# Shaping a minibinder for an ImmA/IrrE family metallo-endopeptidase

The target is an ImmA/IrrE family metallo-endopeptidase from Galactobacter valiniphilus. Its site consists of strands and neighbouring loops, which a 91-residue minibinder meets mainly through its second and fourth helices.

Target sequence: MRWLSGVDHIVMPLTPGLHGLTDGRTFIATRIGLTKTEEGCAVMHEIVHVLLGHDGHQPQAIEREVREIAAQMLIPIGELEKELCWASSEGELADSLGVTVAVLRDRLNLPDARALMERAHFQEWT

Starting binder: SSPILEEFYEFLEQVEASGEEDIDSFLLKAAAYLWRLLKEGRYDEFEEVKEKAREALRKLAEAQGEDPDEALEHFDEIVASLIEQYEALNQ

The target's strands offer nonpolar side chains, including Ile10, Met12, Leu21 and Phe27, along with acidic Asp8. Its loops add Pro13, Thr15, Leu18, Asp23, Arg25 and the stretch from Asp55 to His57.

All structures and binding outcomes here are computed, not measured. Each candidate is made from the best design so far and compared with it.

## Candidate 1

Problem: Is predicted binding diminished by p.Leu28Phe in helix 2 together with p.Gln85Ile in helix 4?

Solution: Yes, greatly, so the starting design stays. Binder Leu28 rests against target Met12, Leu21, Thr22, Asp23 and Phe27, while binder Gln85 hydrogen-bonds to the backbone of target Val11. The candidate cannot be placed reliably on the target. Phenylalanine may be too bulky, and an isoleucine side chain cannot hydrogen-bond, so either replacement could be responsible.

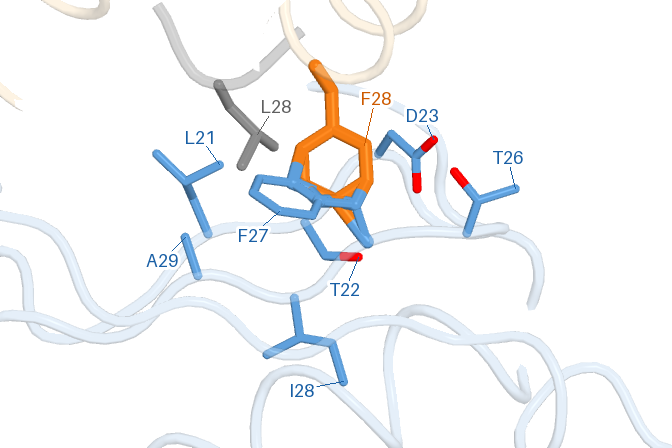
The p.Leu28Phe replacement, with the old side chain gray, the new one orange and target residues, including Leu21, Asp23 and Phe27, blue. Each close-up shows one of several predicted models, with close polar atoms joined by dashes; a bond that most other predictions lack is treated as absent in the text.

## Candidate 2

Problem: How does p.Ser25Ile in helix 2 change binding?

Solution: It boosts predicted binding and is carried forward. Binder Ser25 only grazes target Leu21 and Asp55, whereas isoleucine settles against target Leu21, Gly56 and His57. The larger nonpolar side chain probably fills space that serine leaves open, outweighing the loss of packing between binder His74 and target Pro13.

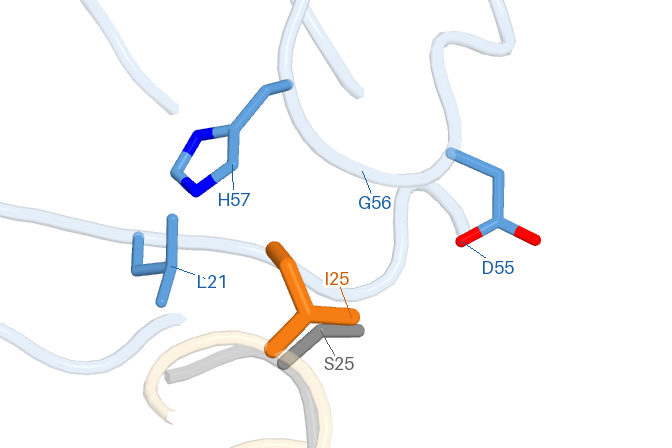
The p.Ser25Ile replacement beside target Leu21, Asp55, Gly56 and His57.

## Candidate 3

Problem: Would p.Lys29Phe in helix 2 with p.Ile78Leu in helix 4 hurt how the binder sticks?

Solution: Yes, the pair is predicted to hurt badly and is dropped. Binder Lys29 forms a salt bridge with target Asp55, and binder Ile78 lies against target Met12 and Pro13. No dependable complex emerges after the change. Losing the charge pair is a plausible cause, but leucine's different branching may also matter.

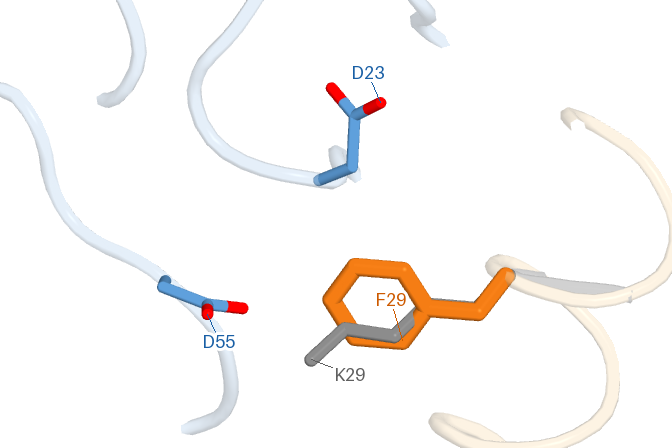
The p.Lys29Phe replacement near target Asp23 and Asp55, with the candidate laid onto the earlier design's pose.

## Candidate 4

Problem: Before p.Ala32Ser in helix 2 goes on an order sheet, does it look harmful to binding?

Solution: No, it is predicted to help, and it is kept. Serine touches target Phe27 as alanine does, adding a hydroxyl with little bulk. Binder His74 regains its packing against target Pro13, while binder Arg36 comes near the similarly charged target Arg25. These mixed changes do not clearly explain the gain.

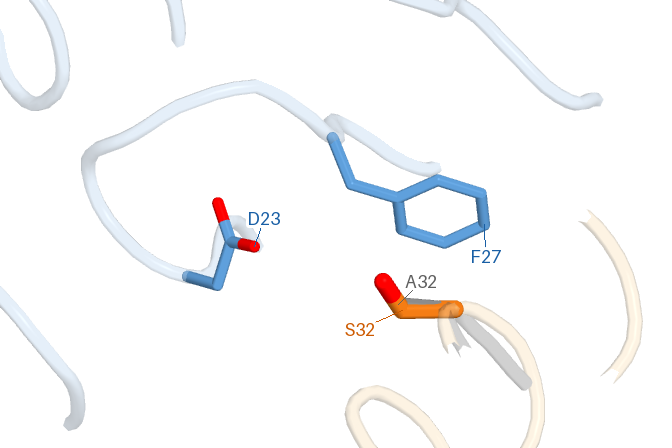
The p.Ala32Ser replacement with target Asp23 and Phe27.

## Candidate 5

Problem: Is binding diminished when helix 2 carries both p.Lys29Gly and p.Ala31Ile?

Solution: Yes, predicted binding falls sharply, and neither is kept. Beforehand, binder Lys29 pairs with target Asp55 and binder Ala31 tucks against target Met12 and Phe27. Afterwards, the binder's placement is uncertain. Glycine removes the charge and can destabilize a helix, while isoleucine may crowd alanine's niche; this candidate cannot separate the effects.

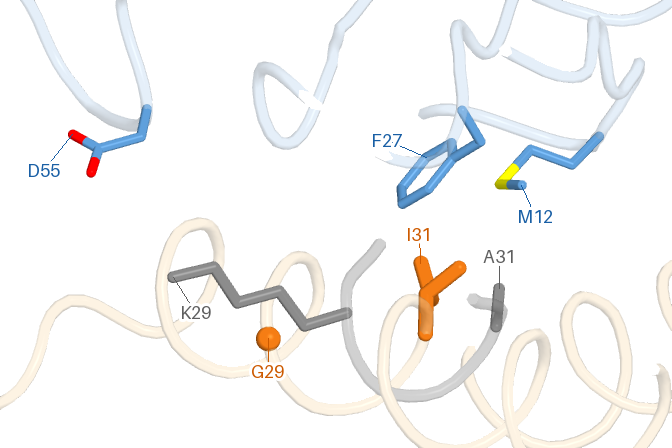
The p.Ala31Ile and p.Lys29Gly replacements with target Met12, Phe27 and Asp55.

## Candidate 6

Problem: Briefly, how does p.Phe8Gly in helix 1 change binding?

Solution: It leaves predicted binding about as it is and is not adopted. Neither phenylalanine nor glycine keeps a steady contact with the target here, which probably explains the tolerance. A salt bridge appears between binder Glu7 and target Arg25 without evident net benefit.

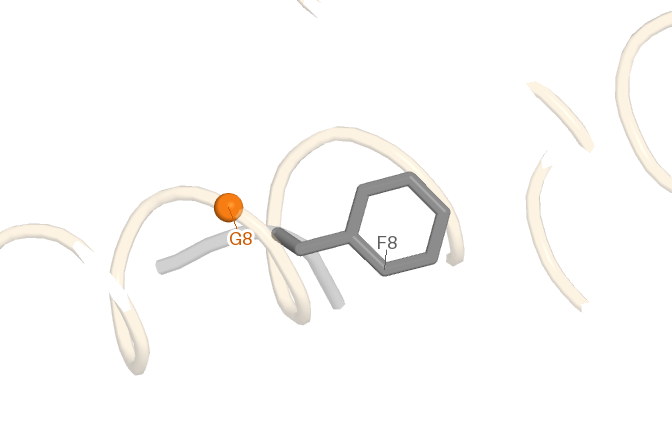
The p.Phe8Gly replacement, with no target residue close enough to be drawn.

## Candidate 7

Problem: Would p.Asp24Ser and p.Lys29Arg, both in helix 2, hurt the binder's hold?

Solution: Yes, they are predicted to hurt severely and are discarded. Binder Asp24 hydrogen-bonds to target Thr15 and leans on target Leu18, but serine only brushes target Thr15 and Leu21. At binder position 29, the salt bridge to target Asp55 gives way to an arginine near positive target Arg25. Both changes look unfavorable, and keeping a charge evidently need not keep its partner.

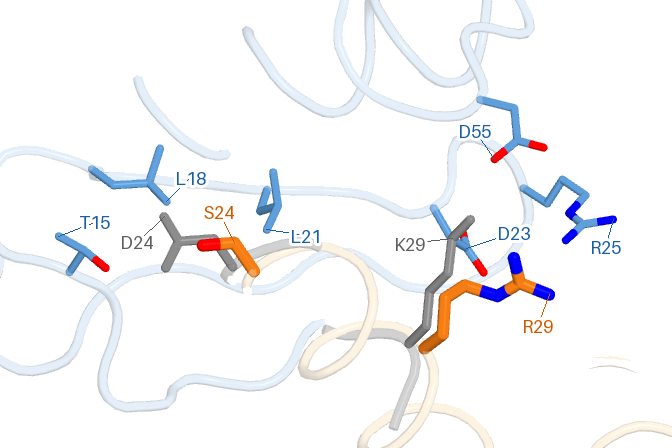
The p.Asp24Ser and p.Lys29Arg replacements among target residues including Thr15, Leu18, Arg25 and Asp55.

## Candidate 8

Problem: If p.Ala31Tyr in helix 2 is ordered, should binding be expected to suffer?

Solution: Yes, predicted binding suffers greatly, so alanine stays. Tyrosine still meets target Met12 and Phe27, but other contacts shift. Binder Ser32 trades packing against target Phe27 for a hydrogen bond to target Asp23, and binder Leu82 reaches target Phe27. Binder Asp22 loses its packing against target His57, and binder His74 its hydrogen bond to the backbone of target Pro13. The large ring seems to push the interface out of register.

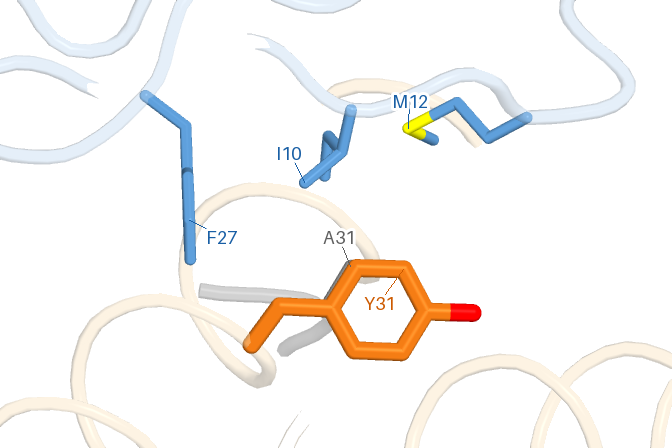
The p.Ala31Tyr replacement beside target Ile10, Met12 and Phe27.

## Candidate 9

Problem: Is binding diminished with p.Lys39Gln in helix 2?

Solution: Yes, it is predicted to be far weaker, so lysine remains. Binder Lys39 makes a salt bridge with target Asp8, and with glutamine no convincing bound arrangement is found. Glutamine is polar but neutral, which suggests that the positive charge matters here.

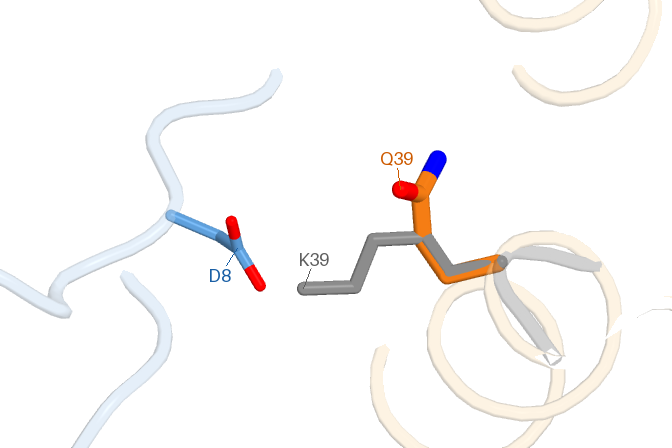
The p.Lys39Gln replacement near target Asp8, with the candidate overlaid on the earlier design's pose.

## Candidate 10

Problem: In short, what does p.Asp24Asn in helix 2 do to binding?

Solution: It erodes predicted binding heavily and is dropped. Aspartate's hydrogen bond to target Thr15 and packing against target Leu18 dwindle to glancing contacts with these residues and target Leu21. Binder Ile25 also slips off target His57. Asparagine is nearly the same size as aspartate, so the likely requirement is the carboxylate, a strong hydrogen-bond acceptor that serine also lacks.

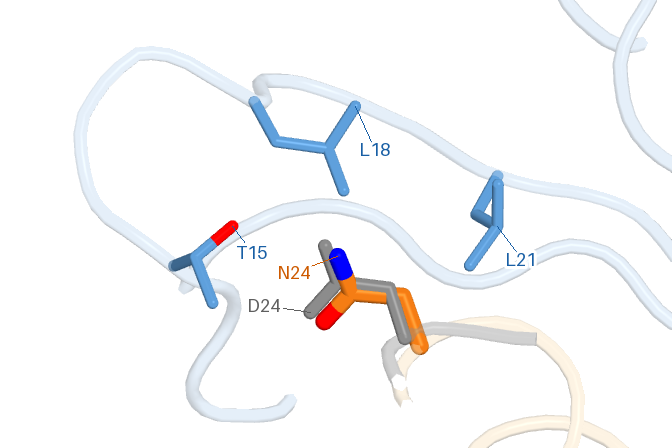
The p.Asp24Asn replacement with target Thr15, Leu18 and Leu21.

## Candidate 11

Problem: Would p.Leu28Val in helix 2 with p.Leu82Ile in helix 4 hurt how the binder sticks?

Solution: No, the pair is predicted to help, and both are carried forward. Binder Val28 keeps leucine's contacts with target Leu21, Thr22, Asp23 and Phe27 and adds target Ala29. Binder Lys29 and Ser32 now press against target Asp23, with the serine also hydrogen-bonding to it. In exchange, binder Ile82 only skims target Ile10, where leucine sits snugly, and binder His74 loses packing against target Pro13 and Leu14. The shorter valine may let helix 2 settle closer, but neither replacement can be credited alone.

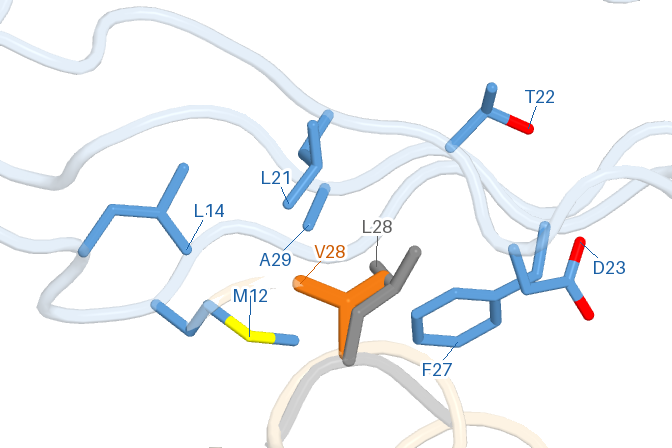
The p.Leu28Val replacement among target residues including Leu21, Thr22, Asp23, Phe27 and Ala29.

## Candidate 12

Problem: Before p.Ser32Ile and p.Arg36Trp in helix 2 are ordered together, is there a cost to binding?

Solution: Yes, the predicted cost is large, and both are set aside. Binder Ser32 hydrogen-bonds to target Asp23 and touches target Phe27, while binder Arg36 lies near target Arg25. The candidate has no trustworthy bound position, despite removing that possible repulsion. The lost hydroxyl or added bulk at either position could be the cause.

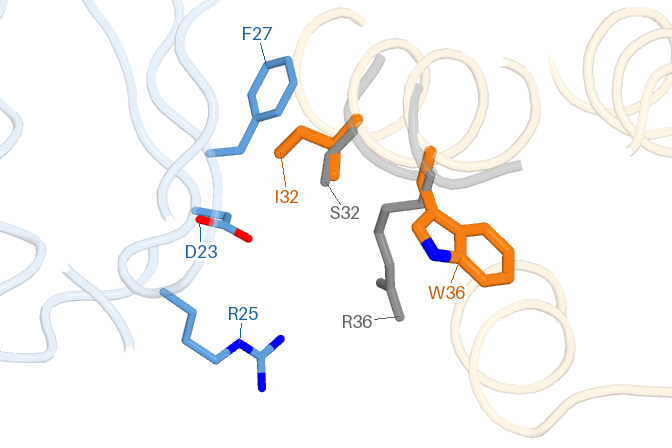
The p.Ser32Ile and p.Arg36Trp replacements with target Asp23, Arg25 and Phe27.

## Candidate 13

Problem: Is binding diminished with p.Ser32Tyr in helix 2?

Solution: Yes, predicted binding is greatly diminished, so serine stays. Tyrosine leaves target Asp23, hydrogen-bonds to target Asp8 and lies against target Asp8, Ile10 and Phe27. New contacts form elsewhere, including binder Val28 with target Met12, but that valine loses target Thr22 and Asp23, and binder Ile25 loses target Leu21. A large side chain here probably displaces helix 2.

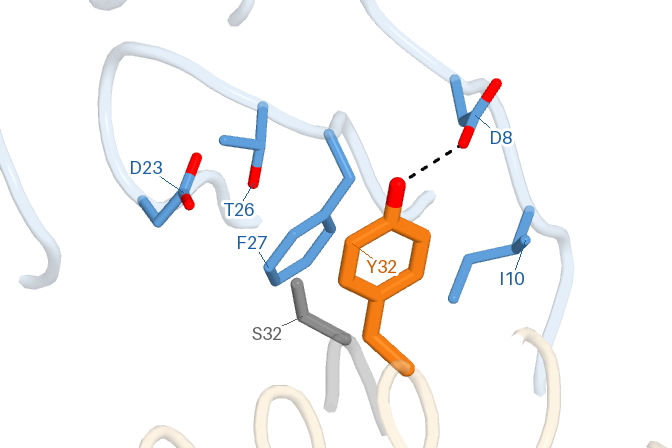
The p.Ser32Tyr replacement with target Asp8, Ile10, Asp23, Thr26 and Phe27.

## Candidate 14

Problem: How does p.Ala31Leu in helix 2 affect binding?

Solution: It severely erodes predicted binding and is not kept. Alanine's methyl group fits against target Met12 and Phe27, whereas the leucine version cannot be positioned with confidence. Together with the tyrosine result at binder position 31, this suggests too little room for a large side chain, even a nonpolar one.

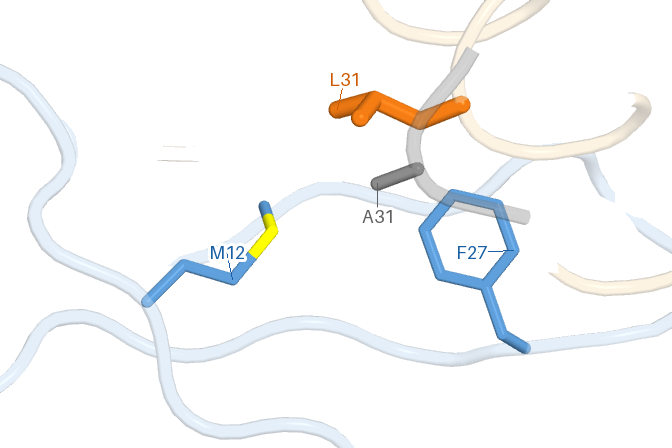
The p.Ala31Leu replacement beside target Met12 and Phe27.

## Candidate 15

Problem: Would p.Trp35Arg in helix 2 hurt the binder's grip?

Solution: Yes, it is predicted to hurt greatly, so tryptophan remains. Binder Trp35 hydrogen-bonds to target Asp8 and spreads across target Asp8, Ile10 and Phe27. With arginine, the bound arrangement is unresolved. Arginine could in principle pair with the aspartate, but probably cannot replace a broad aromatic ring on this nonpolar surface.

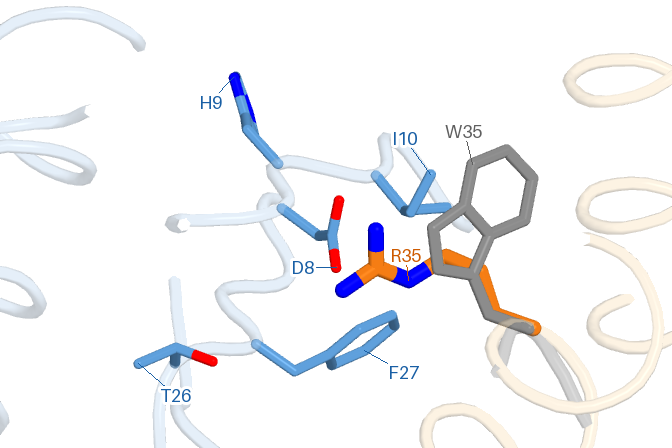
The p.Trp35Arg replacement near target residues including Asp8, Ile10 and Phe27, with the candidate superimposed on the earlier design's pose.

## Candidate 16

Problem: Before p.Arg36Asn in helix 2 joins an order, does it look likely to hurt binding?

Solution: Yes, predicted binding suffers badly, and arginine stays. Asparagine ends the close approach of like charges at target Arg25 and only grazes target Asp8. Binder Glu7 gains a salt bridge to target Arg25, yet binder Val28 loses target Asp23 and Ala29, and binder Gln85 loses packing against target Val11. The local contacts do not explain the decline, though these more distant losses may.

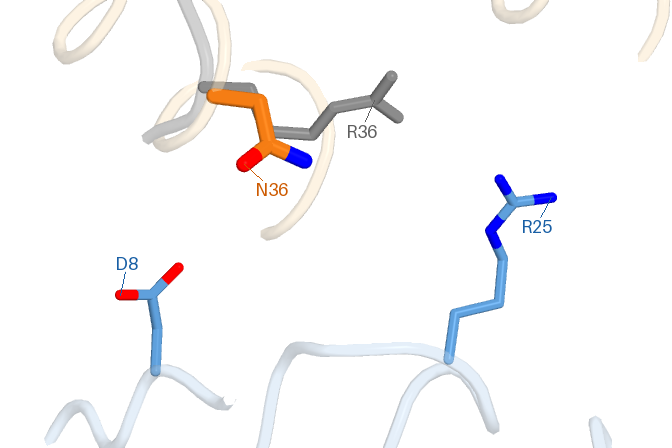
The p.Arg36Asn replacement with target Asp8 and Arg25.

## Candidate 17

Problem: Is binding diminished with p.Gln85Leu in helix 4?

Solution: Yes, predicted binding drops steeply, so glutamine is retained. Binder Gln85 rests on target Val11 and hydrogen-bonds to its backbone, while leucine yields no reliable complex. That strand probably needs a polar partner, which neither leucine nor the isoleucine of candidate 1 supplies.

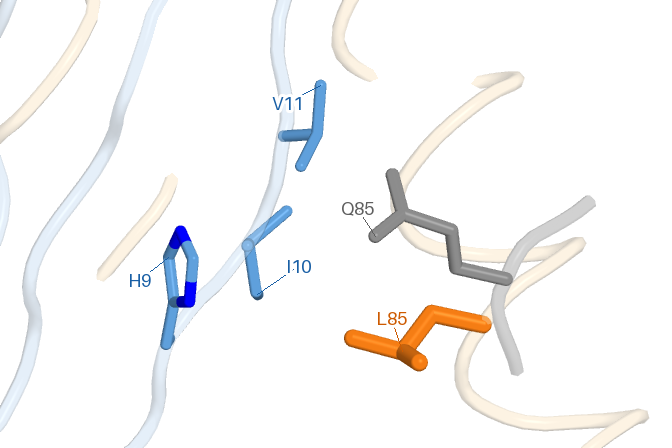
The p.Gln85Leu replacement beside target His9, Ile10 and Val11.

## Candidate 18

Problem: Briefly, how do p.Ser32Gln in helix 2 and p.His74Arg in helix 4 together change binding?

Solution: They erode predicted binding greatly, and neither is adopted. Binder Ser32 fits against target Asp23 and Phe27, and binder His74 hydrogen-bonds to the backbone of target Pro13. How the candidate would sit on the target is unclear. Both new side chains can hydrogen-bond, but either may be too long for its position.

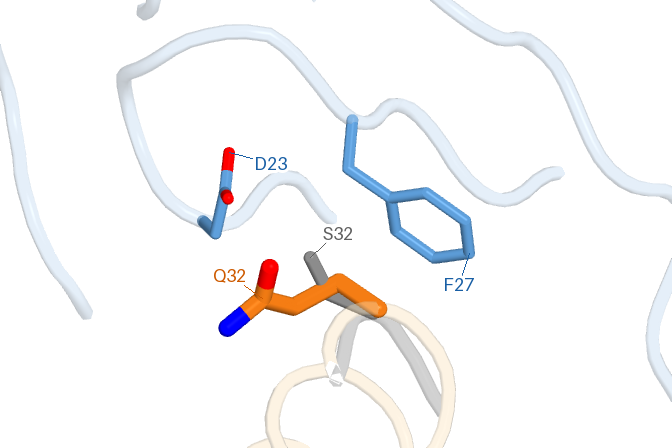
The p.Ser32Gln replacement with target Asp23 and Phe27.

## The final design

The overall best is candidate 11, which carries p.Ser25Ile, p.Leu28Val, p.Ala32Ser and p.Leu82Ile. It is predicted to bind far better than the starting design, and its interface is modelled with confidence.

Final binder: SSPILEEFYEFLEQVEASGEEDIDIFLVKAASYLWRLLKEGRYDEFEEVKEKAREALRKLAEAQGEDPDEALEHFDEIVASIIEQYEALNQ

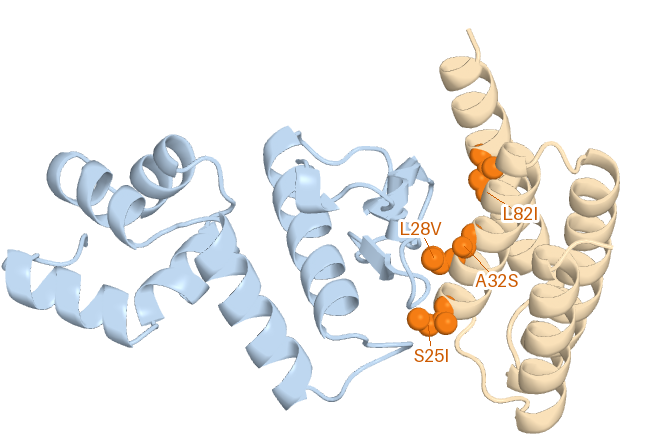
The whole final complex, with the target pale blue, the binder pale orange and side chains that differ from the start as orange spheres.

## What this target wants from a binder

The predictions favor a helix 2 whose side chains are closely sized to the surface around target Leu21 and Phe27. On the binder, that means nonpolar isoleucine at 25, small alanine at 31, small polar serine at 32 and broad tryptophan at 35. Compact valine at 28 is favored too, though it is tested only alongside isoleucine at 82.

Around this core, the predictions favor keeping specific polar partners: binder Asp24 for target Thr15, binder Lys39 for target Asp8, and binder Gln85 for the backbone of target Val11. Binder Lys29, which pairs with target Asp55, also seems worth keeping, although it is never changed alone. Binder His74, Ile78 and Ser81 line the target from Val11 to Pro13, and binder Asp22 hydrogen-bonds to target His57, but their individual contributions are untested.

The predictions disfavor bulk at binder positions 31 and 32, neutral substitutes at 24 and 39, arginine at 35 and nonpolar side chains at 85. They also favor keeping binder Arg36 over asparagine, despite its apparent charge conflict with target Arg25.